Researcher: The target is a bacterial ABM domain-containing protein with this sequence: MVKVALLVRLEAKPGKVAEVEDFLRGGLPLVQEEPDTTAWFALRLGPQSFGIFDAFDSEMGLQAHMAGKVAAALMEHAGELFSEPPQIERLEVLAAKLPADDEDEAL

The starting design is a 90-residue minibinder: SEEKFKKIEKKAEEILKEGTAEEIAQAISILSKVLTVEEFEELLKLKAKGASDEEIAKLALEYAKKNGFPEELAEKILKKIEEVLKKRNQ

Folding the sequences together gives this model.
Amino acid sequence: MVKVALLVRLEAKPGKVAEVEDFLRGGLPLVQEEPDTTAWFALRLGPQSFGIFDAFDSEMGLQAHMAGKVAAALMEHAGELFSEPPQIERLEVLAAKLPADDEDEAL
Amino acid sequence: SEEKFKKIEKKAEEILKEGTAEEIAQAISILSKVLTVEEFEELLKLKAKGASDEEIAKLALEYAKKNGFPEELAEKILKKIEEVLKKRNQ
């Protein structure tokens, strides 16, 4: 059950919208290597506005994500892709609905 | 904890071979295990404003020390960063 989340807001530089989109889509295979990242979403918020929302069962999972390849890629490319500094919010998850584990349903 | 810090230091040094932007970003990401989300966000803001990889890595190490990362280990990482960047500079 997820308990903590991060919300990242990203504004693409003019002429970099396609590159930000490719960057975000490329994050999926990287985050799939993170067993403790319970949910991860790359989001379009507007024509030049994007976001990442991810959720974790524990603080340990959040810290592992911060040390992961998605976070490293964000640090590597932040100077070339975004017109404004990326904003990161740490959030408490009050309620969530995610797909159930099939093994749990097979009682 | 002392084991965790030594593993972080060793991993960061192993990442830093040629001093590429990718390597430095990966080393900063490893250090994020001992940074707050707010501190990582501040590093991203500096990067987005055009700070050099060296400036960002030095600030990351200062945050790590503030948060309890041993100064001796931070100096090893800093020394490695300076070494690989000197090799890359023209």

How does it sit?

Modeller: Its second and third helices lie against a largely helical patch of the target. Binder F40 and L44 meet a nonpolar surface that includes target M75 and I88, while binder S29 hydrogen-bonds to the backbone of target M66, A67 and G68. All structures and outcomes here come from computation, and none is a measurement.

Researcher: The first candidate is L44F. The binder's leucine rests against target L74, M75 and I88. What happens?

Modeller: The modelled interface deteriorates sharply, and no reliable pose emerges. A rigid ring may be too bulky for this spot.

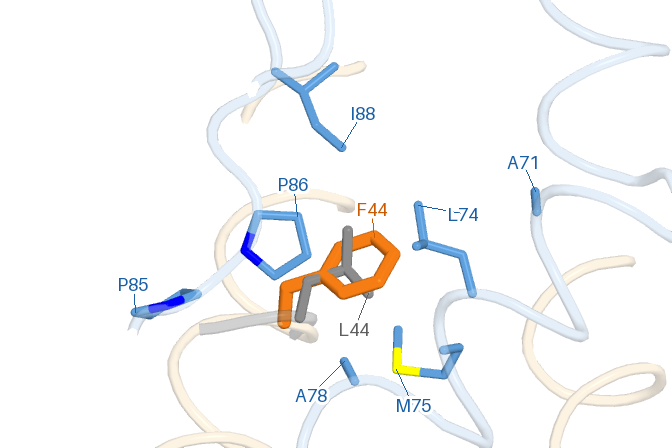
Binder edit L44F near target L74, M75 and I88, with the old side chain gray, the new one orange and target residues blue. These views use one predicted model apiece and draw its polar contacts as dashes; some don't hold up in repeat predictions, and the text doesn't count them.

Researcher: What about I30Y, where the isoleucine only grazes target A67?

Modeller: Predicted binding is improved, making this the reference. The tyrosine also only grazes A67, but binder Q26 now meets target A72, and binder S32 hydrogen-bonds to the backbone of target M66 and A67. Although other contacts lapse, the helix may be seated better.

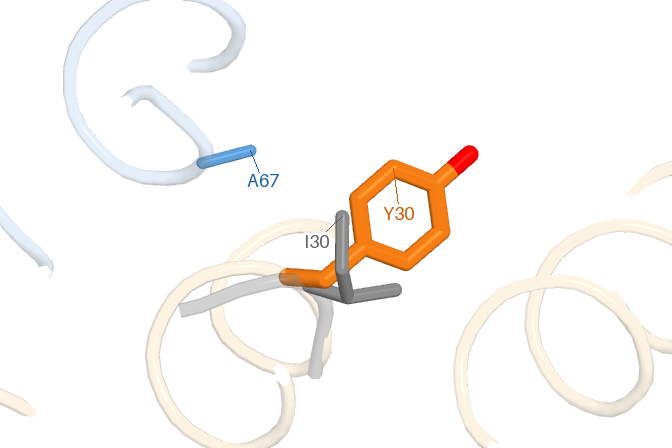
Binder edit I30Y beside target A67.

Researcher: Next is S29T. In the reference, the serine bonds to the backbone of target M66 and G68 and touches A72.

Modeller: The modelled interface improves, and T29 joins Y30 in the reference. Threonine gives up those hydrogen bonds but nestles against target A67, A71 and A72. Its extra methyl group probably suits this shallow, alanine-lined surface.

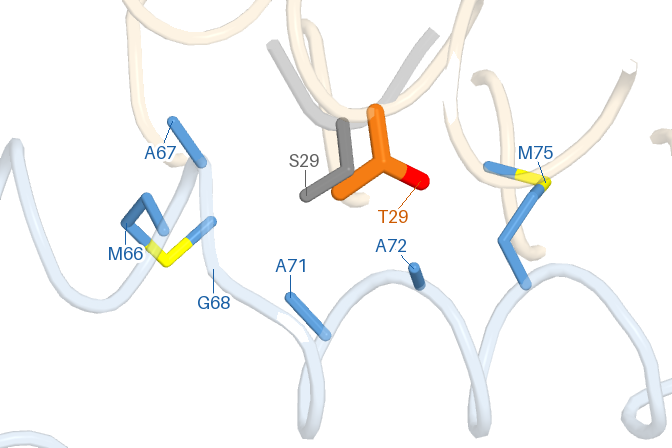
Binder edit S29T among target A67, A71 and A72.

Researcher: And L43Q? That leucine hardly reaches target M75.

Modeller: Predicted binding is greatly reduced, with no dependable pose. So little contact cannot explain that; the leucine may support the binder's own core, where a polar amide would fit poorly.

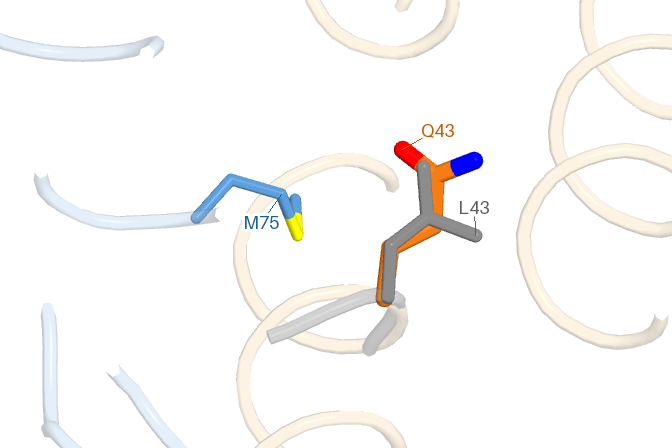
Binder edit L43Q near target M75.

Researcher: F40W changes a ring lying against target M66, A71, M75 and I88. How does it fare?

Modeller: The modelled interface deteriorates. Tryptophan keeps M66, A71 and M75, but target I88 loses touch with it and with binder V37 and L44. The larger ring probably pushes the helix off that strand.

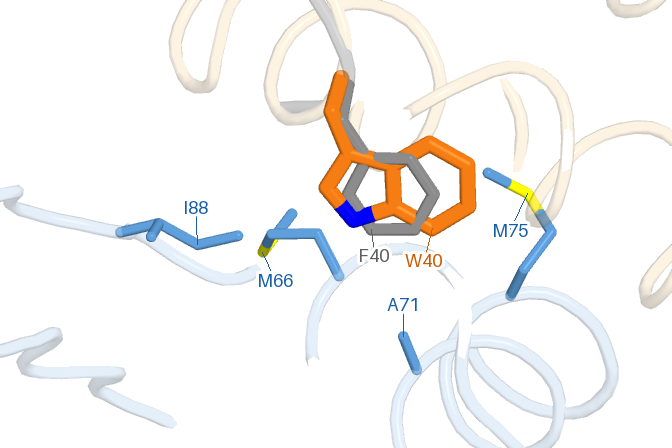
Binder edit F40W with target M66, A71, M75 and I88.

Researcher: What does K47R do? The lysine lies along target M75 and A78.

Modeller: Predicted binding is essentially unchanged, so the reference keeps lysine. Arginine retains both contacts and adds a hydrogen bond to the M75 backbone, perhaps worth little where water competes for it.

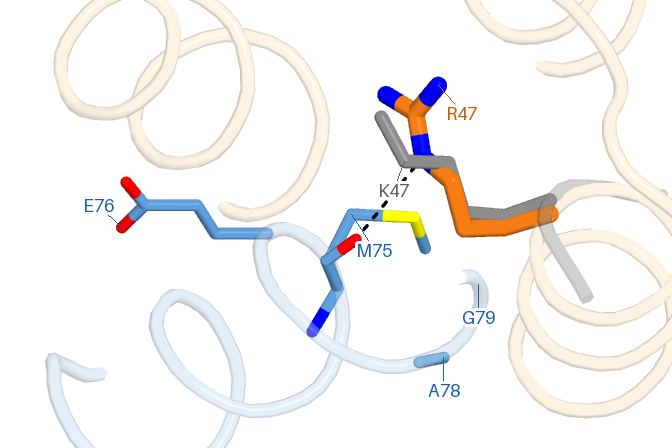
Binder edit K47R near target M75 and A78.

Researcher: Then A25H, at an alanine touching target M75 and E76.

Modeller: This candidate's predicted binding is reduced. Histidine touches the same residues, while binder S32 loses its bond to the target M66 backbone. The extra bulk may hold the helix slightly away.

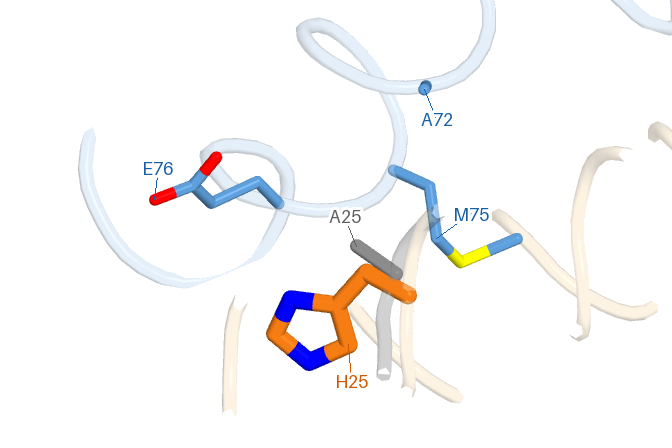
Binder edit A25H beside target M75 and E76.

Researcher: How about T29E, replacing the threonine against target A67, A71 and A72?

Modeller: The modelled interface deteriorates severely, leaving no trustworthy pose. Glutamate is long and charged, and a snug site of alanines and backbone carbonyls likely offers neither room nor a partner for it.

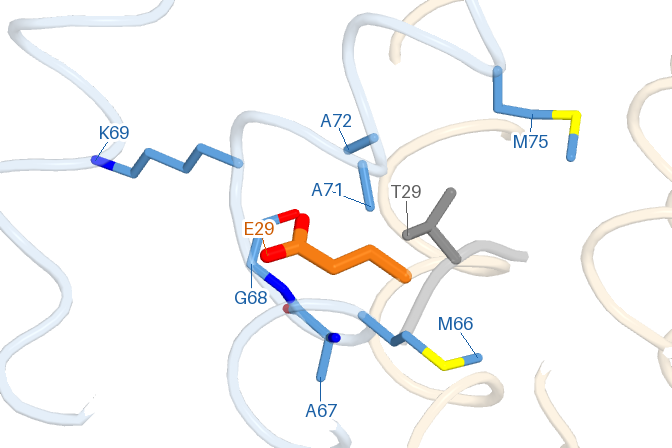
Binder edit T29E among target A67, A71 and A72.

Researcher: D53W is in the binder's fourth helix, where the aspartate makes no consistent target contact.

Modeller: Here predicted binding is improved, and W53 enters the reference alongside T29 and Y30. Tryptophan reaches target M75 and E76. Its broad ring plausibly covers more of the methionine, and removing a negative charge near E76 may also help.

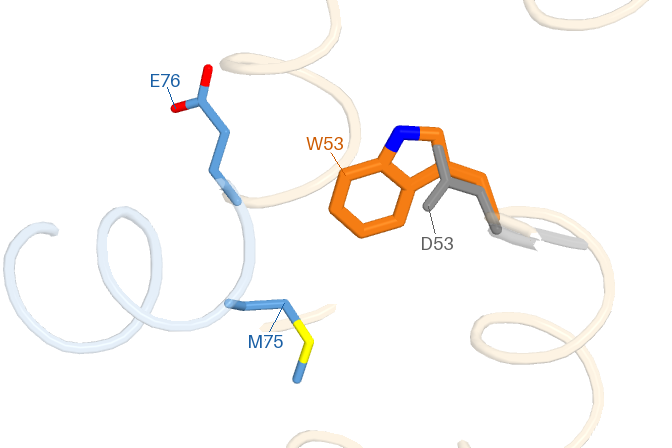
Binder edit D53W with target M75 and E76.

Researcher: What does L44F do on this reference? The leucine still meets target L74, M75 and I88.

Modeller: The modelled interface deteriorates, though this time there is a pose. Phenylalanine keeps those partners and adds target A78 and P86, but binder K47 loses target M75 and binder A48 loses target A78. The ring seems to crowd out its neighbours.

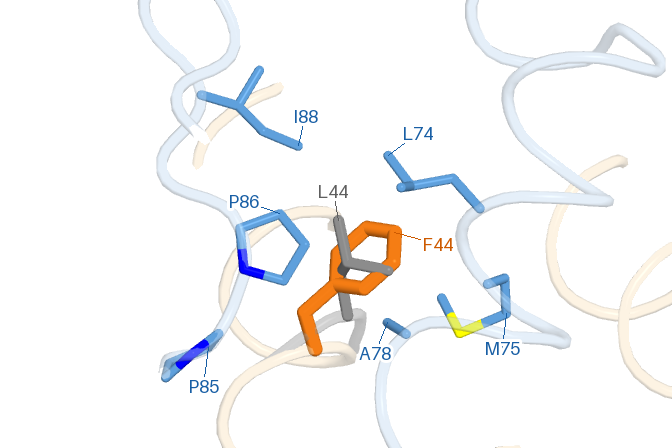
Binder edit L44F with target L74, M75, A78, P86 and I88.

Researcher: And K33S, where the lysine leans on target A67?

Modeller: Predicted binding is reduced. Serine merely brushes target Q63 and A67, and binder S32 loses its hydrogen bond to target M66 and its contact with A67. Lysine's long hydrocarbon stem probably steadies this edge.

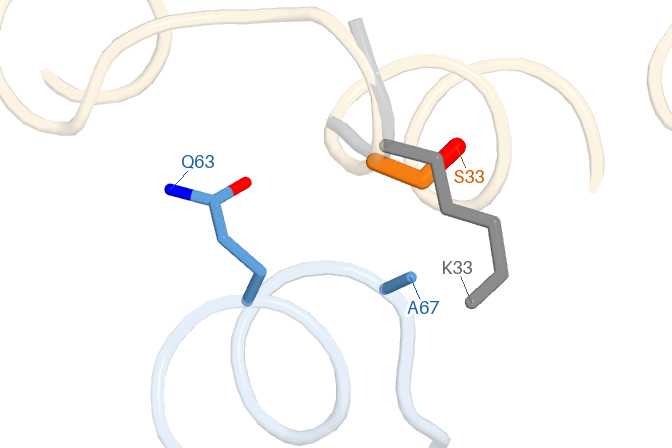
Binder edit K33S near target Q63 and A67.

Researcher: Now L43W. In the current reference, the leucine does rest on target M75.

Modeller: There is a large deterioration in the modelled interface. Tryptophan still touches M75, but binder V37 leaves target I88, and the backbone of binder S32 and L35 bonds to target Q63. Taken with glutamine, this suggests that the binder's packing needs both leucine's size and its nonpolar character.

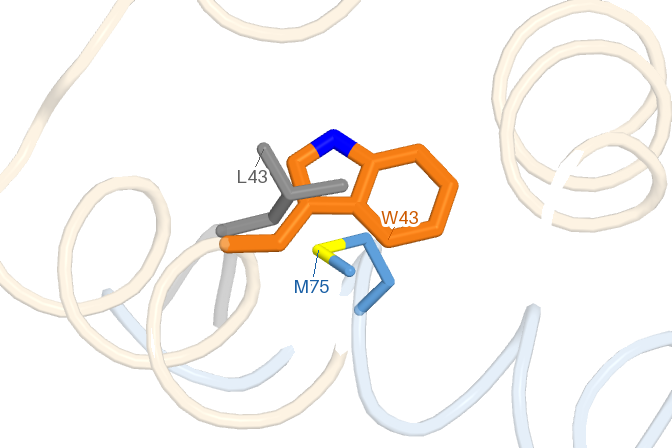
Binder edit L43W beside target M75.

Researcher: What about W53H, swapping the ring that covers target M75 and E76?

Modeller: Predicted binding is much reduced. Histidine makes no lasting target contact, and binder E22 sits close to the like-charged target E76. Histidine lacks aspartate's negative charge too, so tryptophan's large nonpolar face is probably what counts.

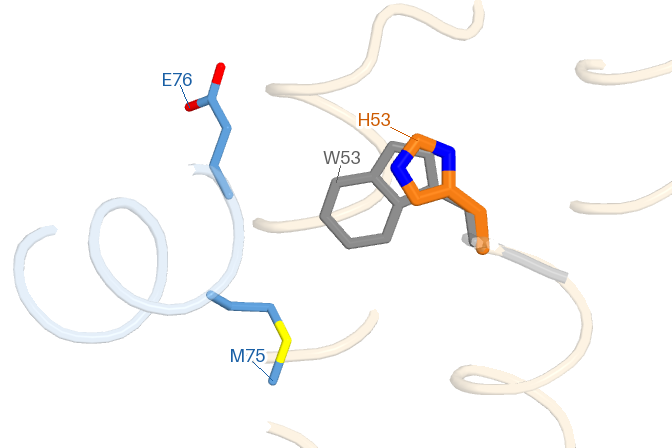
Binder edit W53H near target M75 and E76.

Researcher: Next comes E41L. The glutamate touches target Q87 and I88 and hydrogen-bonds to the I88 backbone.

Modeller: The modelled interface holds about level, and the reference stands. Leucine touches only I88, which binder V37 and F40 now miss, while the binder's backbone gains bonds to target Q63. These shifts may offset each other.

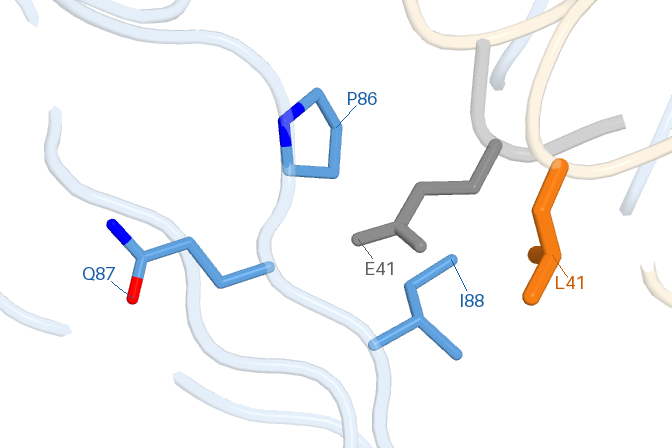
Binder edit E41L by target Q87 and I88.

Researcher: And I56V, at an isoleucine just skimming target M75?

Modeller: Predicted binding stays about the same, so isoleucine remains. Valine skims M75 too, and the missing carbon apparently matters little.

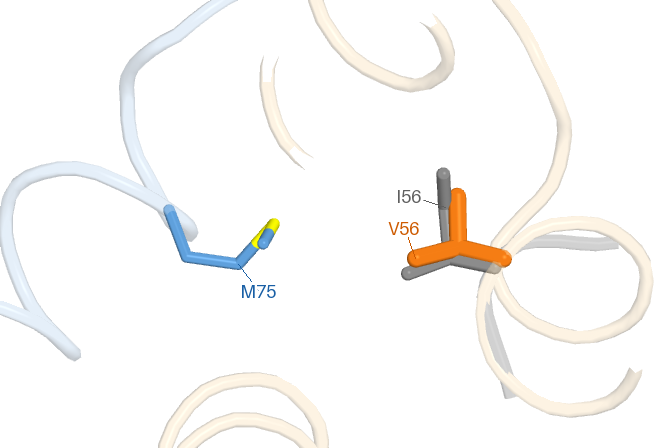
Binder edit I56V near target M75.

Researcher: What of E41Q, again at the glutamate that meets target Q87 and I88 and bonds to the latter's backbone?

Modeller: It leaves predicted binding about where it was, and is not carried forward. Glutamine hydrogen-bonds to the backbone of target P86 and I88. Together with leucine, it suggests the charge here is dispensable.

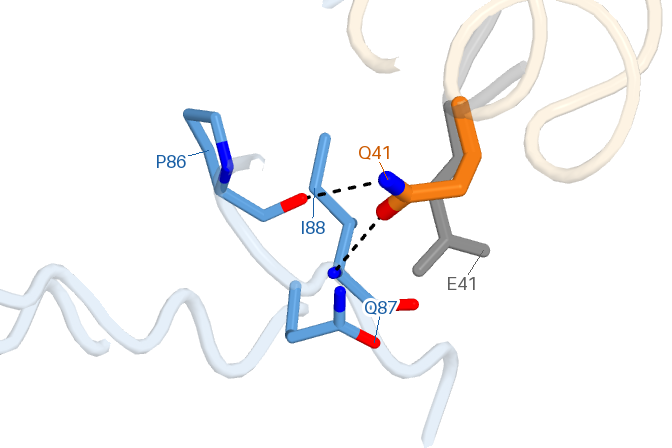
Binder edit E41Q by target P86, Q87 and I88.

Researcher: How does L44E fare, replacing the leucine against target L74, M75 and I88?

Modeller: The modelled interface deteriorates drastically, and no credible pose is found. Burying a carboxylate among nonpolar side chains would likely cost it water without supplying a partner.

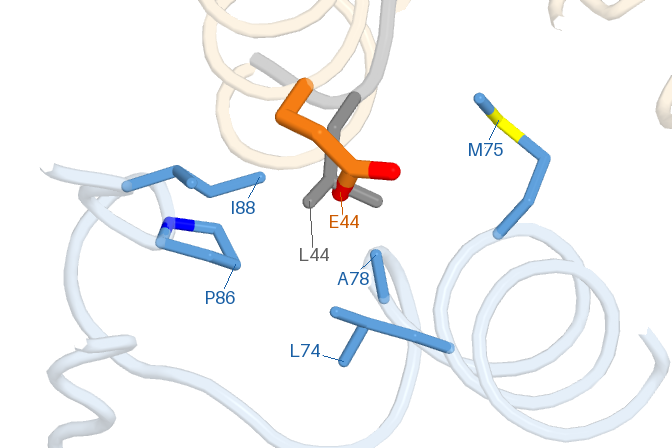
Binder edit L44E, laid onto the reference's pose, with target L74, M75 and I88.

Researcher: Which design is best overall?

Modeller: The one carrying S29T+I30Y+D53W. Its predicted binding is greatly improved over the start, and its interface is modelled with confidence. Its sequence is: SEEKFKKIEKKAEEILKEGTAEEIAQAITYLSKVLTVEEFEELLKLKAKGASWEEIAKLALEYAKKNGFPEELAEKILKKIEEVLKKRNQ

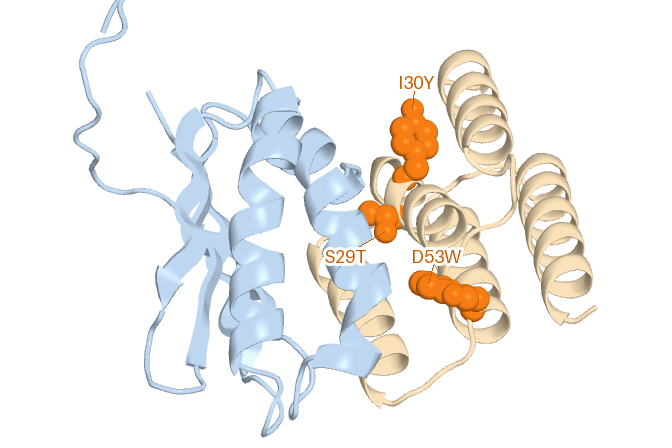
The whole final complex, with the target pale blue, the binder pale orange and the side chains changed from the start as orange spheres.

Researcher: So what does this target want from a binder?

Modeller: The predictions favor close nonpolar cover of target M75 and its surroundings, through to I88. On the binder, that means phenylalanine at 40, leucine at 43 and 44, and tryptophan at 53 to extend the cover. Along the target's helical face they favor a small alanine at binder position 25, threonine at 29 and a long side chain such as lysine at 33. Tyrosine at 30 appears to help indirectly, while binder positions 41, 47 and 56 tolerate the substitutions tried.

They disfavor glutamate at binder positions 29 and 44, glutamine at 43, extra bulk at 25, 40, 43 and 44, and smaller polar replacements at 33 and 53. Fit seems to matter more than added contacts or hydrogen bonds.